The binder covered a largely helical surface of Anopheles nucleoside diphosphate kinase, where exposed hydrophobic side chains lay alongside polar and basic ones. All structures and binding outcomes described here came from prediction, not experiment.

Target sequence: MITLAIVKPHCLKNPIAYQTIQQMLIESGLKVVARKRINLSRDEAEKFYEEHRNKFFFRRLVSLMTSGPSEVVLLSGNDAIQQWRNLMGPTKVLKSVYSHPACIRSCFGLTDTRNATHGSDSEQSVMIERQFFFGDATQ

Starting minibinder, 76 residues: MLELFRRILEILKKILEEMVKKGESLEEILALYKRFKKFEEAIYDNVDYLSKNLEFWQKIFDLQSEFRKALKELAQ

Computed backbone of the complex, before any changes:
């Protein structure tokens, strides 16, 4: 099973966060299949978040994702989608500190929009997002 | 700018230690944690010149860990 993960710009700038995430991947048994550093343009970020176009936080998401480079990663594992989402933890950063103190978002999340990482939520999302970032992923 | 950030981290650490010692409530420590998160955001706005300072980022992570520990203990 494959999932798509993103280390968001604010998180990628923090070397302790990046190092910790890499170690968490190793310990979980998730394997990196592909890795790509990108600088999303505004148009690309708006297309990626198209389903949120009418939400009040849309412009903030686009601004944060275009604020610097991201790292997009394809991960392999037995239950890769759920395994990565478990490592990330709940979206609510302040609540996750109580329930999941060791997850990525508790450790390195700043706000609910600057929440460190992204993970595909379904196999369909993996297919769409993989095509978006890797296009010719036959390689 | 780095020395200012280091001084702020030391102040926040001292405040947290005093609040824990005095037995301050979860709500009061959470309020300080939110101020710490605002400070973290300010660091990220200036991060380009700090990006390779592992000692500085480790100090941030250590303080963040102290907050998480205090909040978890009080929530139980």
């Amino acid at each position: 099973m494959i999932t798509l993960a993103i280390v968001k710009p604010h998180c990628l700038k923090n070397p302790i966060a990046y190092q910790t995430i890499q170690q968490m991947l190793i310990e979980s048994g998730l394997k990196v299949v592909a890795r790509k550093r990108i600088n999303l343009s505004r148009d690309e970020a708006e297309k990626f978040y198209e389903e949120h176009r009418n939400k009040f936080f849309f412009r903030r998401l686009v601004s944060l994702m275009t604020s610097g480079p991201s790292e997009v990663v394809l991960l392999s594992g037995n239950d890769a989608i759920q395994q990565w989402r478990n490592l990330m933890g709940p979206t609510k950063v302040l609540k996750s500190v109580y329930s999941h103190p060791a997850c990525i978002r508790s450790c390195f999340g700043l706000t609910d929009t600057r929440n460190a990482t992204h993970g595909s939520d379904s196999e369909q999302s993996v297919m769409i997002e993989r095509q978006f970032f890797f296009g010719d992923a036959t390689q | 700018m780095l020395e200012l950030f280091r001084r702020i981290l030391e102040i926040l650490k001292k405040i947290l230690e005093e609040m824990v010692k005095k037995g301050e409530s979860l709500e009061e420590i959470l309020a300080l944690y939110k101020r710490f998160k605002k400070f973290e955001e300010a660091i990220y706005d200036n991060v380009d010149y700090l990006s390779k300072n592992l000692e500085f980022w480790q100090k941030i992570f250590d303080l963040q860990s102290e907050f998480r520990k205090a909040l978890k203990e009080l929530a139980q």

The binder's second helix ran from the target's Leu94, Val97 and Tyr98 to a loop bearing Leu110 and Arg114. Its fourth helix stretched from the target's Asn14 and Ile16, past Cys107 and Phe108, to Pro101. Each candidate was made from the working design, the best so far, and compared with it.

The first candidate combined p.Tyr33Ile and p.Trp57Tyr. The binder's Tyr33 had rested against the target's Leu94 and Val97, and its Trp57 against Asn14, Pro15 and Ile16. With both applied, predicted binding fell sharply, and the pair was dropped. The binder could no longer be placed reliably, and either replacement might have been responsible.

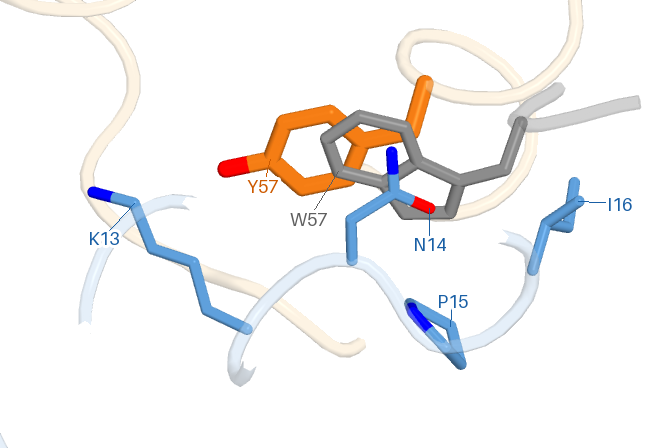
Replacement p.Trp57Tyr near Asn14, Pro15 and Ile16, with the old side chain gray, the new one orange and target residues blue. Throughout, dashed lines are the polar contacts of just the one model drawn; only those that persist from model to model count as bonds in the text.

Next came p.Lys34Leu with p.Gln64Asn. Lys34 had touched the target's Leu94, while Gln64 lay against Cys107 and hydrogen-bonded to the backbone of Ser106 and Cys107. The pair left a stronger predicted binder, which became the working design. Leu34 kept the Leu94 contact, whereas Asn64 lost the hydrogen bonds and only grazed Cys107. Leucine plausibly suited its hydrophobic neighbor better than lysine, but the two effects were not separated.

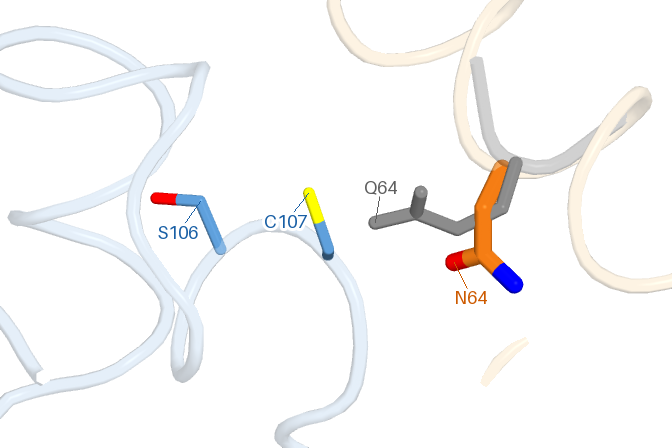
Replacement p.Gln64Asn beside the target's Ser106 and Cys107.

The replacement p.Gln58Tyr altered a residue that only brushed the target's Ile16. Scoring suggested much poorer binding, and it was discarded. No dependable pose emerged. The ring may have been too bulky, though the slight original contact offered little explanation.

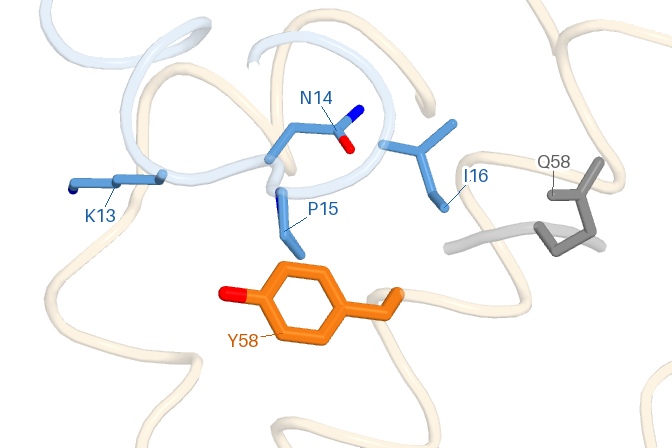
Replacement p.Gln58Tyr, overlaid on the earlier pose, near the target's Asn14, Pro15 and Ile16.

In p.Glu41Ser, the outgoing glutamate had formed salt bridges with the target's Arg60 and Arg114 and touched Leu110 and Thr111. The model suggested that this hindered recognition, so Glu41 stayed. Serine made only glancing contact with Leu110 and Arg114, presumably lacking both the reach and the charge to engage the arginines.

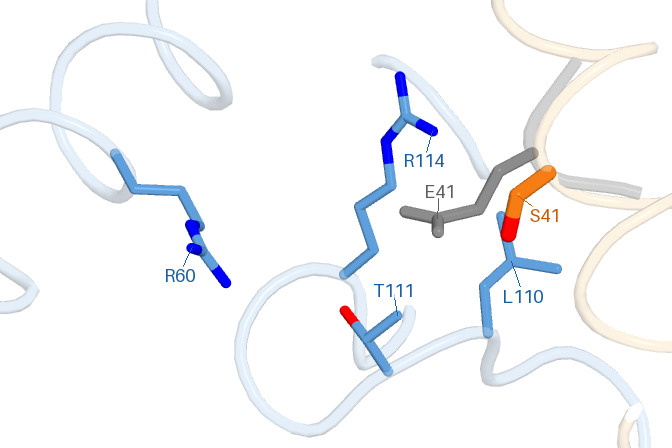
Replacement p.Glu41Ser among the target's Arg60, Leu110, Thr111 and Arg114.

Then p.Tyr33Ile was tried alone, removing the ring that lay on the target's Leu94 and Val97. Once it was applied, predicted binding dropped steeply, and it was rejected. Again there was no trustworthy pose, perhaps because a short, branched side chain could not cover what the ring had. This replacement could have accounted for the first result, leaving the effect of Tyr57 unknown.

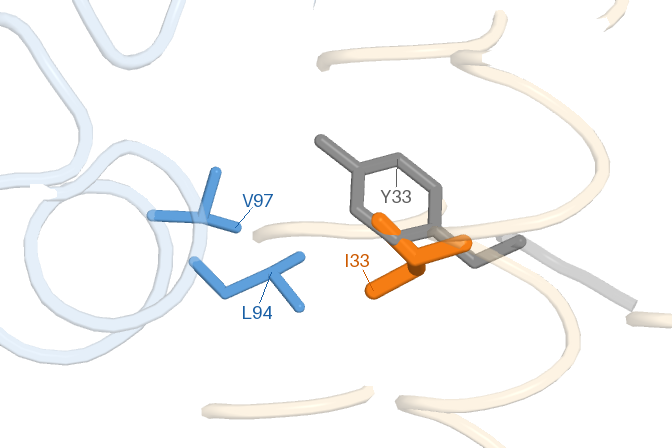
Replacement p.Tyr33Ile beside the target's Leu94 and Val97.

The next candidate joined p.Leu26Ile and p.Asn64His, at residues in light contact with the target's Tyr98 and Cys107, respectively. They left a far weaker predicted binder and were set aside. The complex was too uncertain to read contacts from, and neither the added branching nor the larger ring could be singled out.

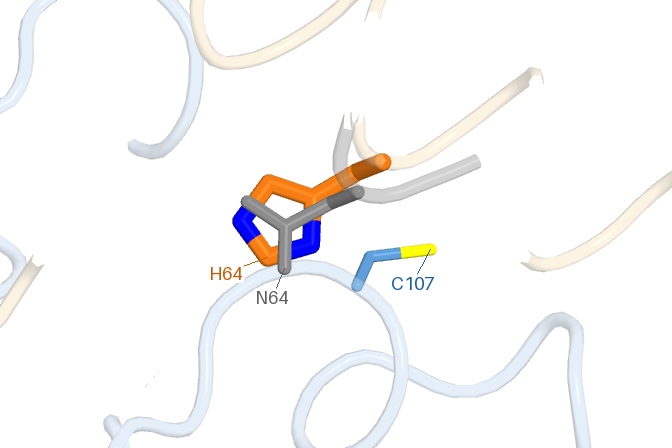
Replacement p.Asn64His beside the target's Cys107.

With p.Arg68His, the change fell on an arginine that lay along the target's Val97, Ser106 and Cys107 and hydrogen-bonded to the backbone of Pro101 and Ser106. Scoring pointed to poorer binding, and Arg68 was retained. Histidine still touched Val97 and Ser106 but made neither hydrogen bond, and the binder's Lys72 lost contact with Pro101. Arginine's length probably let it reach backbone carbonyls that histidine could not.

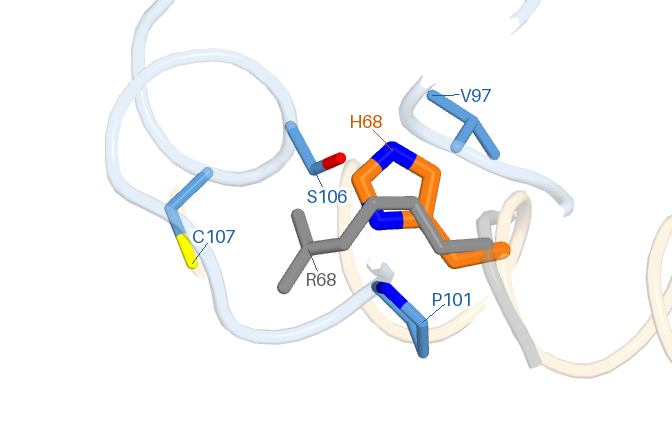
Replacement p.Arg68His among the target's Val97, Pro101, Ser106 and Cys107.

The replacement p.Trp57Gln exchanged the indole lying over the target's Asn14, Pro15 and Ile16 for an amide. The model suggested enhanced recognition, and this became the working design. Gln57 gave up Pro15, stayed against Asn14 and Ile16, and hydrogen-bonded to Asn14. The binder's Tyr44 meanwhile switched its hydrogen bond from the target's Asn14 to Ser67. A slimmer polar partner seemed to suit Asn14, although the neighboring rearrangement may also have contributed.

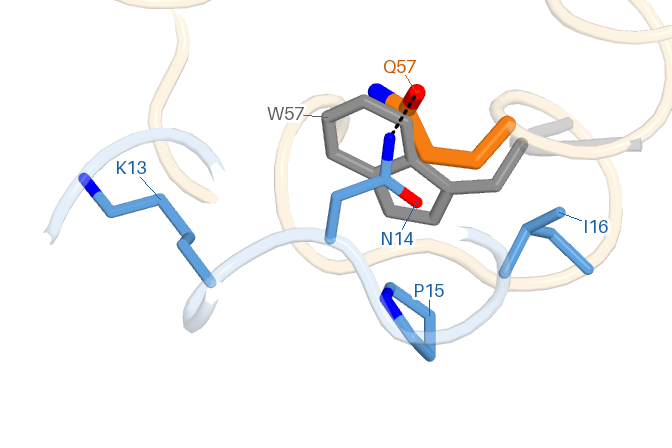
Replacement p.Trp57Gln beside the target's Asn14, Pro15 and Ile16.

Next, p.Glu40Gln neutralized a side chain resting on the target's Leu110. With it applied, predicted binding stayed about flat, so the working design stood. Gln40 kept that contact, and the binder's Lys37 and Glu41 also met Leu110. The contact apparently depended on side-chain shape more than charge.

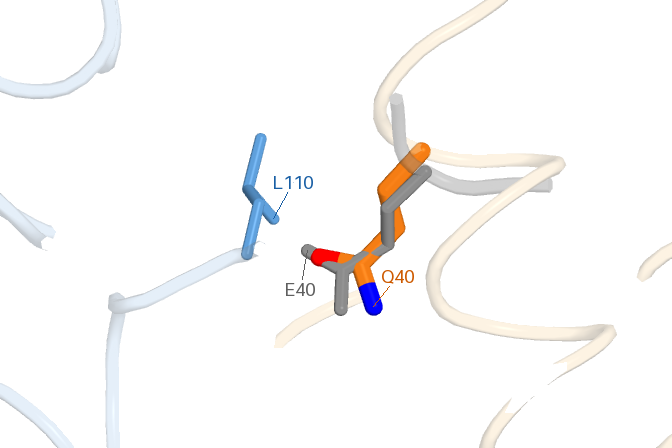
Replacement p.Glu40Gln beside the target's Leu110.

In p.Tyr33Phe, the hydroxyl came off a ring that by then touched the target's Val97. This left a stronger predicted binder and was carried forward. Phe33 reached both Leu94 and Val97, and the binder's Arg68 settled against Pro101. Taken with the isoleucine result, this suggested that the hydrophobic patch favored an aromatic ring, preferably without a polar tip.

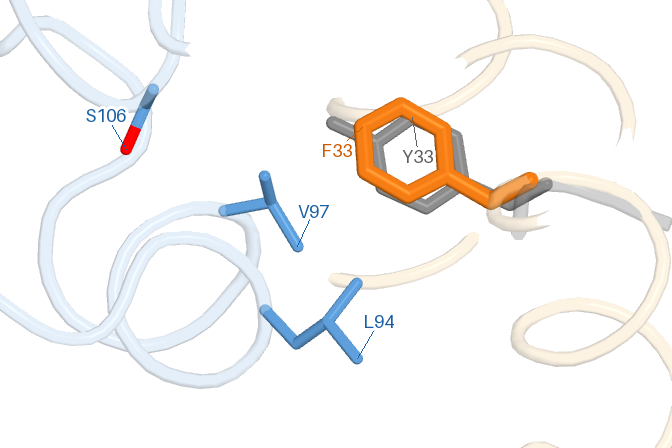
Replacement p.Tyr33Phe near the target's Leu94, Val97 and Ser106.

Another candidate paired p.Leu30Val with p.Phe61Tyr. Leu30 had contacted the target's Tyr98, and Phe61 sat against Ile16, Cys107 and Phe108. Scoring suggested essentially unchanged binding, and neither was adopted. Val30 touched Leu94 instead, Tyr61 kept the same partners, and the binder's Arg68 slipped off Pro101. Trading one hydrophobic contact for another may have cost little.

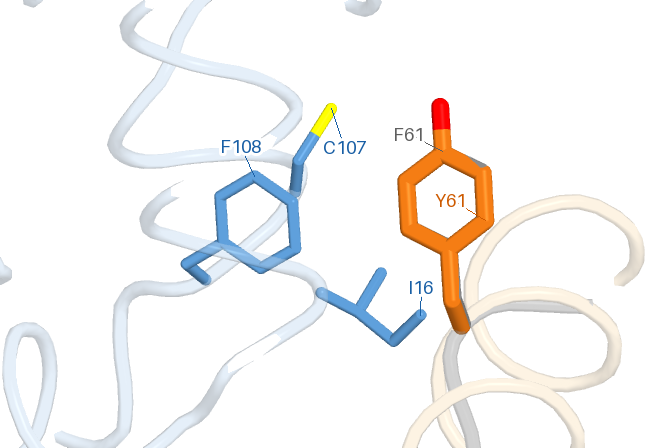
Replacement p.Phe61Tyr among the target's Ile16, Cys107 and Phe108.

The replacement p.Glu41Lys reversed the charge that paired with the target's Arg60 and Arg114. The model suggested severely hindered recognition, and Glu41 remained. No reliable complex was obtained. Repulsion between lysine and the arginines would explain why reversing the charge fared worse than removing it with serine.

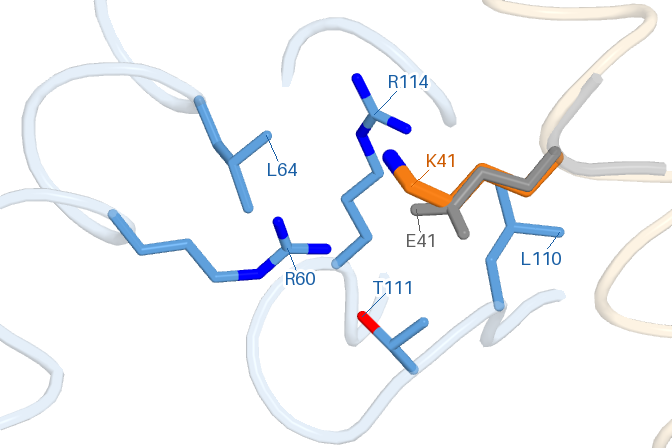
Replacement p.Glu41Lys, overlaid on the earlier pose, near the target's Arg60, Leu110 and Arg114.

Then p.Gln57Trp put tryptophan back where glutamine had touched the target's Ile16 and hydrogen-bonded to Asn14. When it was applied, predicted binding went down a long way, and Gln57 was kept. The indole regained Pro15 but made no hydrogen bond to Asn14. The binder's Tyr44 returned from Ser67 to Asn14, and its Lys52 left the target's Lys13. This supported the idea that the polar arrangement mattered more than covering Pro15.

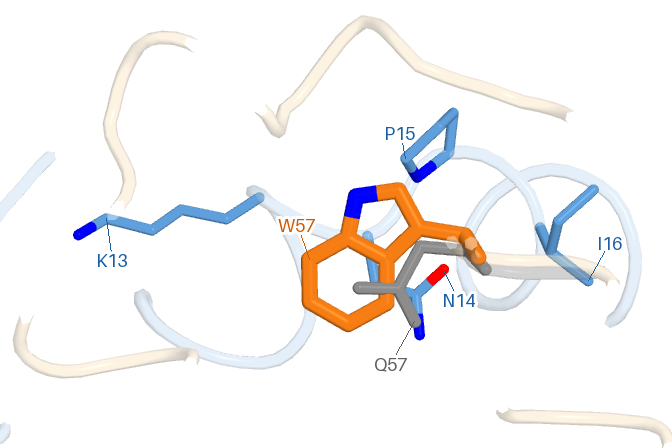
Replacement p.Gln57Trp near the target's Lys13, Asn14, Pro15 and Ile16.

On its own, p.Phe61Tyr added a hydroxyl to the ring lying against the target's Ile16, Cys107 and Phe108. It left a predicted binder of about equal strength and was not taken up. The contacts were unchanged, suggesting that the ring did the work and the hydroxyl was simply accommodated.

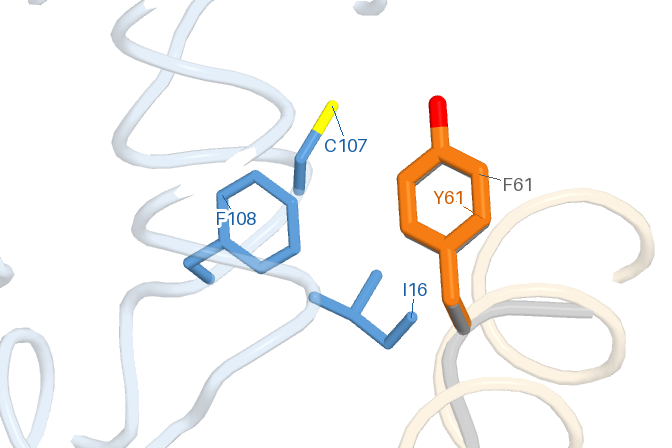
Replacement p.Phe61Tyr against the target's Ile16, Cys107 and Phe108.

With p.Leu30Met, a more flexible side chain took the place of the leucine touching the target's Tyr98. Scoring indicated much the same binding, so Leu30 stayed. Methionine preserved that contact, while the binder's Leu71 lost touch with Val97. Position 30 appeared to accept hydrophobic side chains of several shapes.

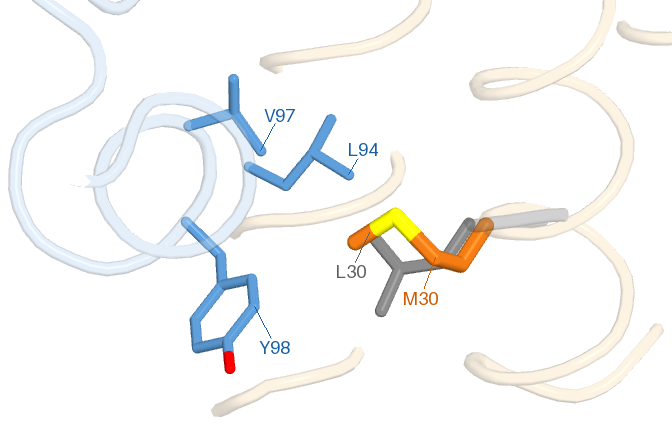
Replacement p.Leu30Met near the target's Leu94, Val97 and Tyr98.

In p.Gln57Arg, the amide that bonded to the target's Asn14 and touched Ile16 gave way to a long cation. The model suggested greatly hindered recognition, and it was rejected. The binder's placement became unreliable. Arginine may have been too long, or repelled by the target's nearby Lys13; hydrogen-bonding capacity alone did not seem sufficient.

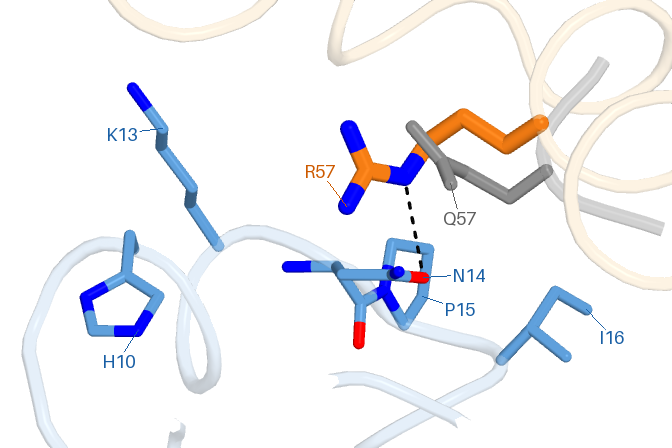
Replacement p.Gln57Arg near the target's His10, Lys13, Asn14 and Ile16.

The next candidate combined p.Leu2Ser and p.Leu71Ile. Leu2, in the first helix, had no consistent target contact, while Leu71 lay against the target's Val97. With both applied, predicted binding went up, and this became the working design. Ser2 likewise made no lasting contact, and Ile71 still met Val97. The binder's Leu26 and Asn64 closed on Tyr98 and Cys107, respectively, while its Arg68 left Cys107. The helices may have seated a little differently, but neither replacement could be credited alone.

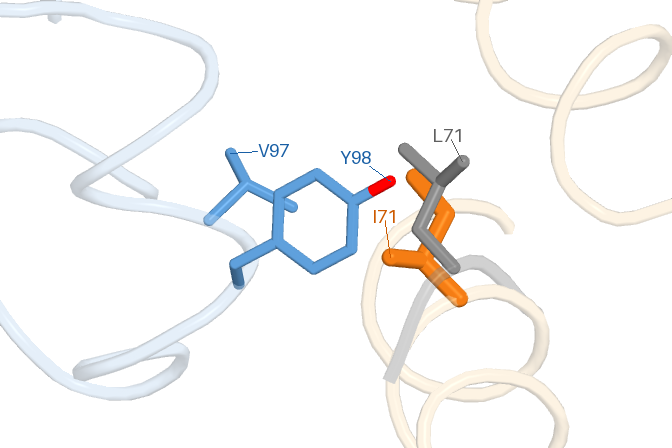
Replacement p.Leu71Ile beside the target's Val97 and Tyr98.

On that background came p.Phe61Tyr, again at the ring touching the target's Ile16, Cys107 and Phe108. It left predicted binding about where it was, and Phe61 was retained. Tyrosine held the same neighbors, consistent with a site that accepted either ring.

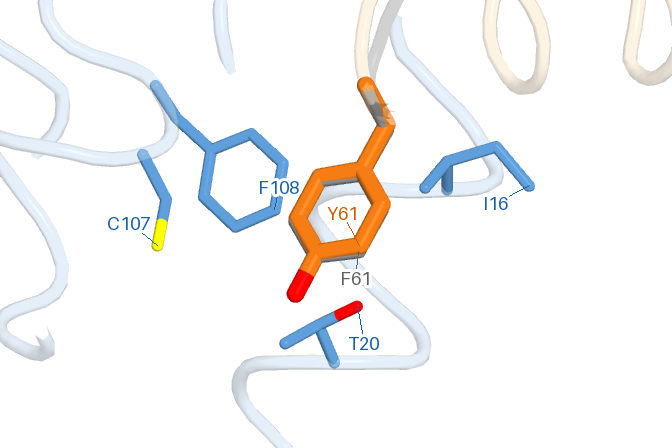
Replacement p.Phe61Tyr near the target's Ile16, Thr20, Cys107 and Phe108.

The best design overall therefore carried p.Leu2Ser, p.Tyr33Phe, p.Lys34Leu, p.Trp57Gln, p.Gln64Asn and p.Leu71Ile. It was predicted to bind far better than the starting design, with a confidently modelled interface.

Final sequence: MSELFRRILEILKKILEEMVKKGESLEEILALFLRFKKFEEAIYDNVDYLSKNLEFQQKIFDLNSEFRKAIKELAQ

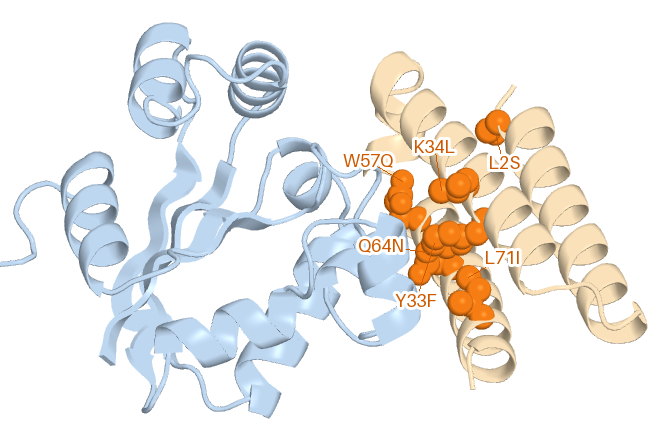
The final complex, with the target pale blue, the binder pale orange and side chains that differ from the start as orange spheres.

Taken together, the predictions favored hydrophobic cover over the target's Leu94, Val97 and Tyr98. Binder position 33 did best with phenylalanine, while position 30 was permissive. Leu34 and Ile71 also served this patch, though each arrived with a second replacement. Against the target's Ile16, Cys107 and Phe108, either phenylalanine or tyrosine at position 61 sufficed.

The polar preferences were more specific: glutamate at binder position 41 facing the target's Arg114, glutamine at 57 bonding to Asn14, and arginine at 68 reaching the Pro101 backbone. Position 40 did not need its charge. The binder's Lys37, Tyr44, Asp45 and Asp48 made polar contacts with the target's Gly109 backbone, Ser67, Arg114 and Lys13, respectively, but were never varied. The predictions argued against isoleucine at 33, serine and especially lysine at 41, tryptophan or arginine at 57, tyrosine at 58, histidine at 68, and the combination of Ile26 with His64.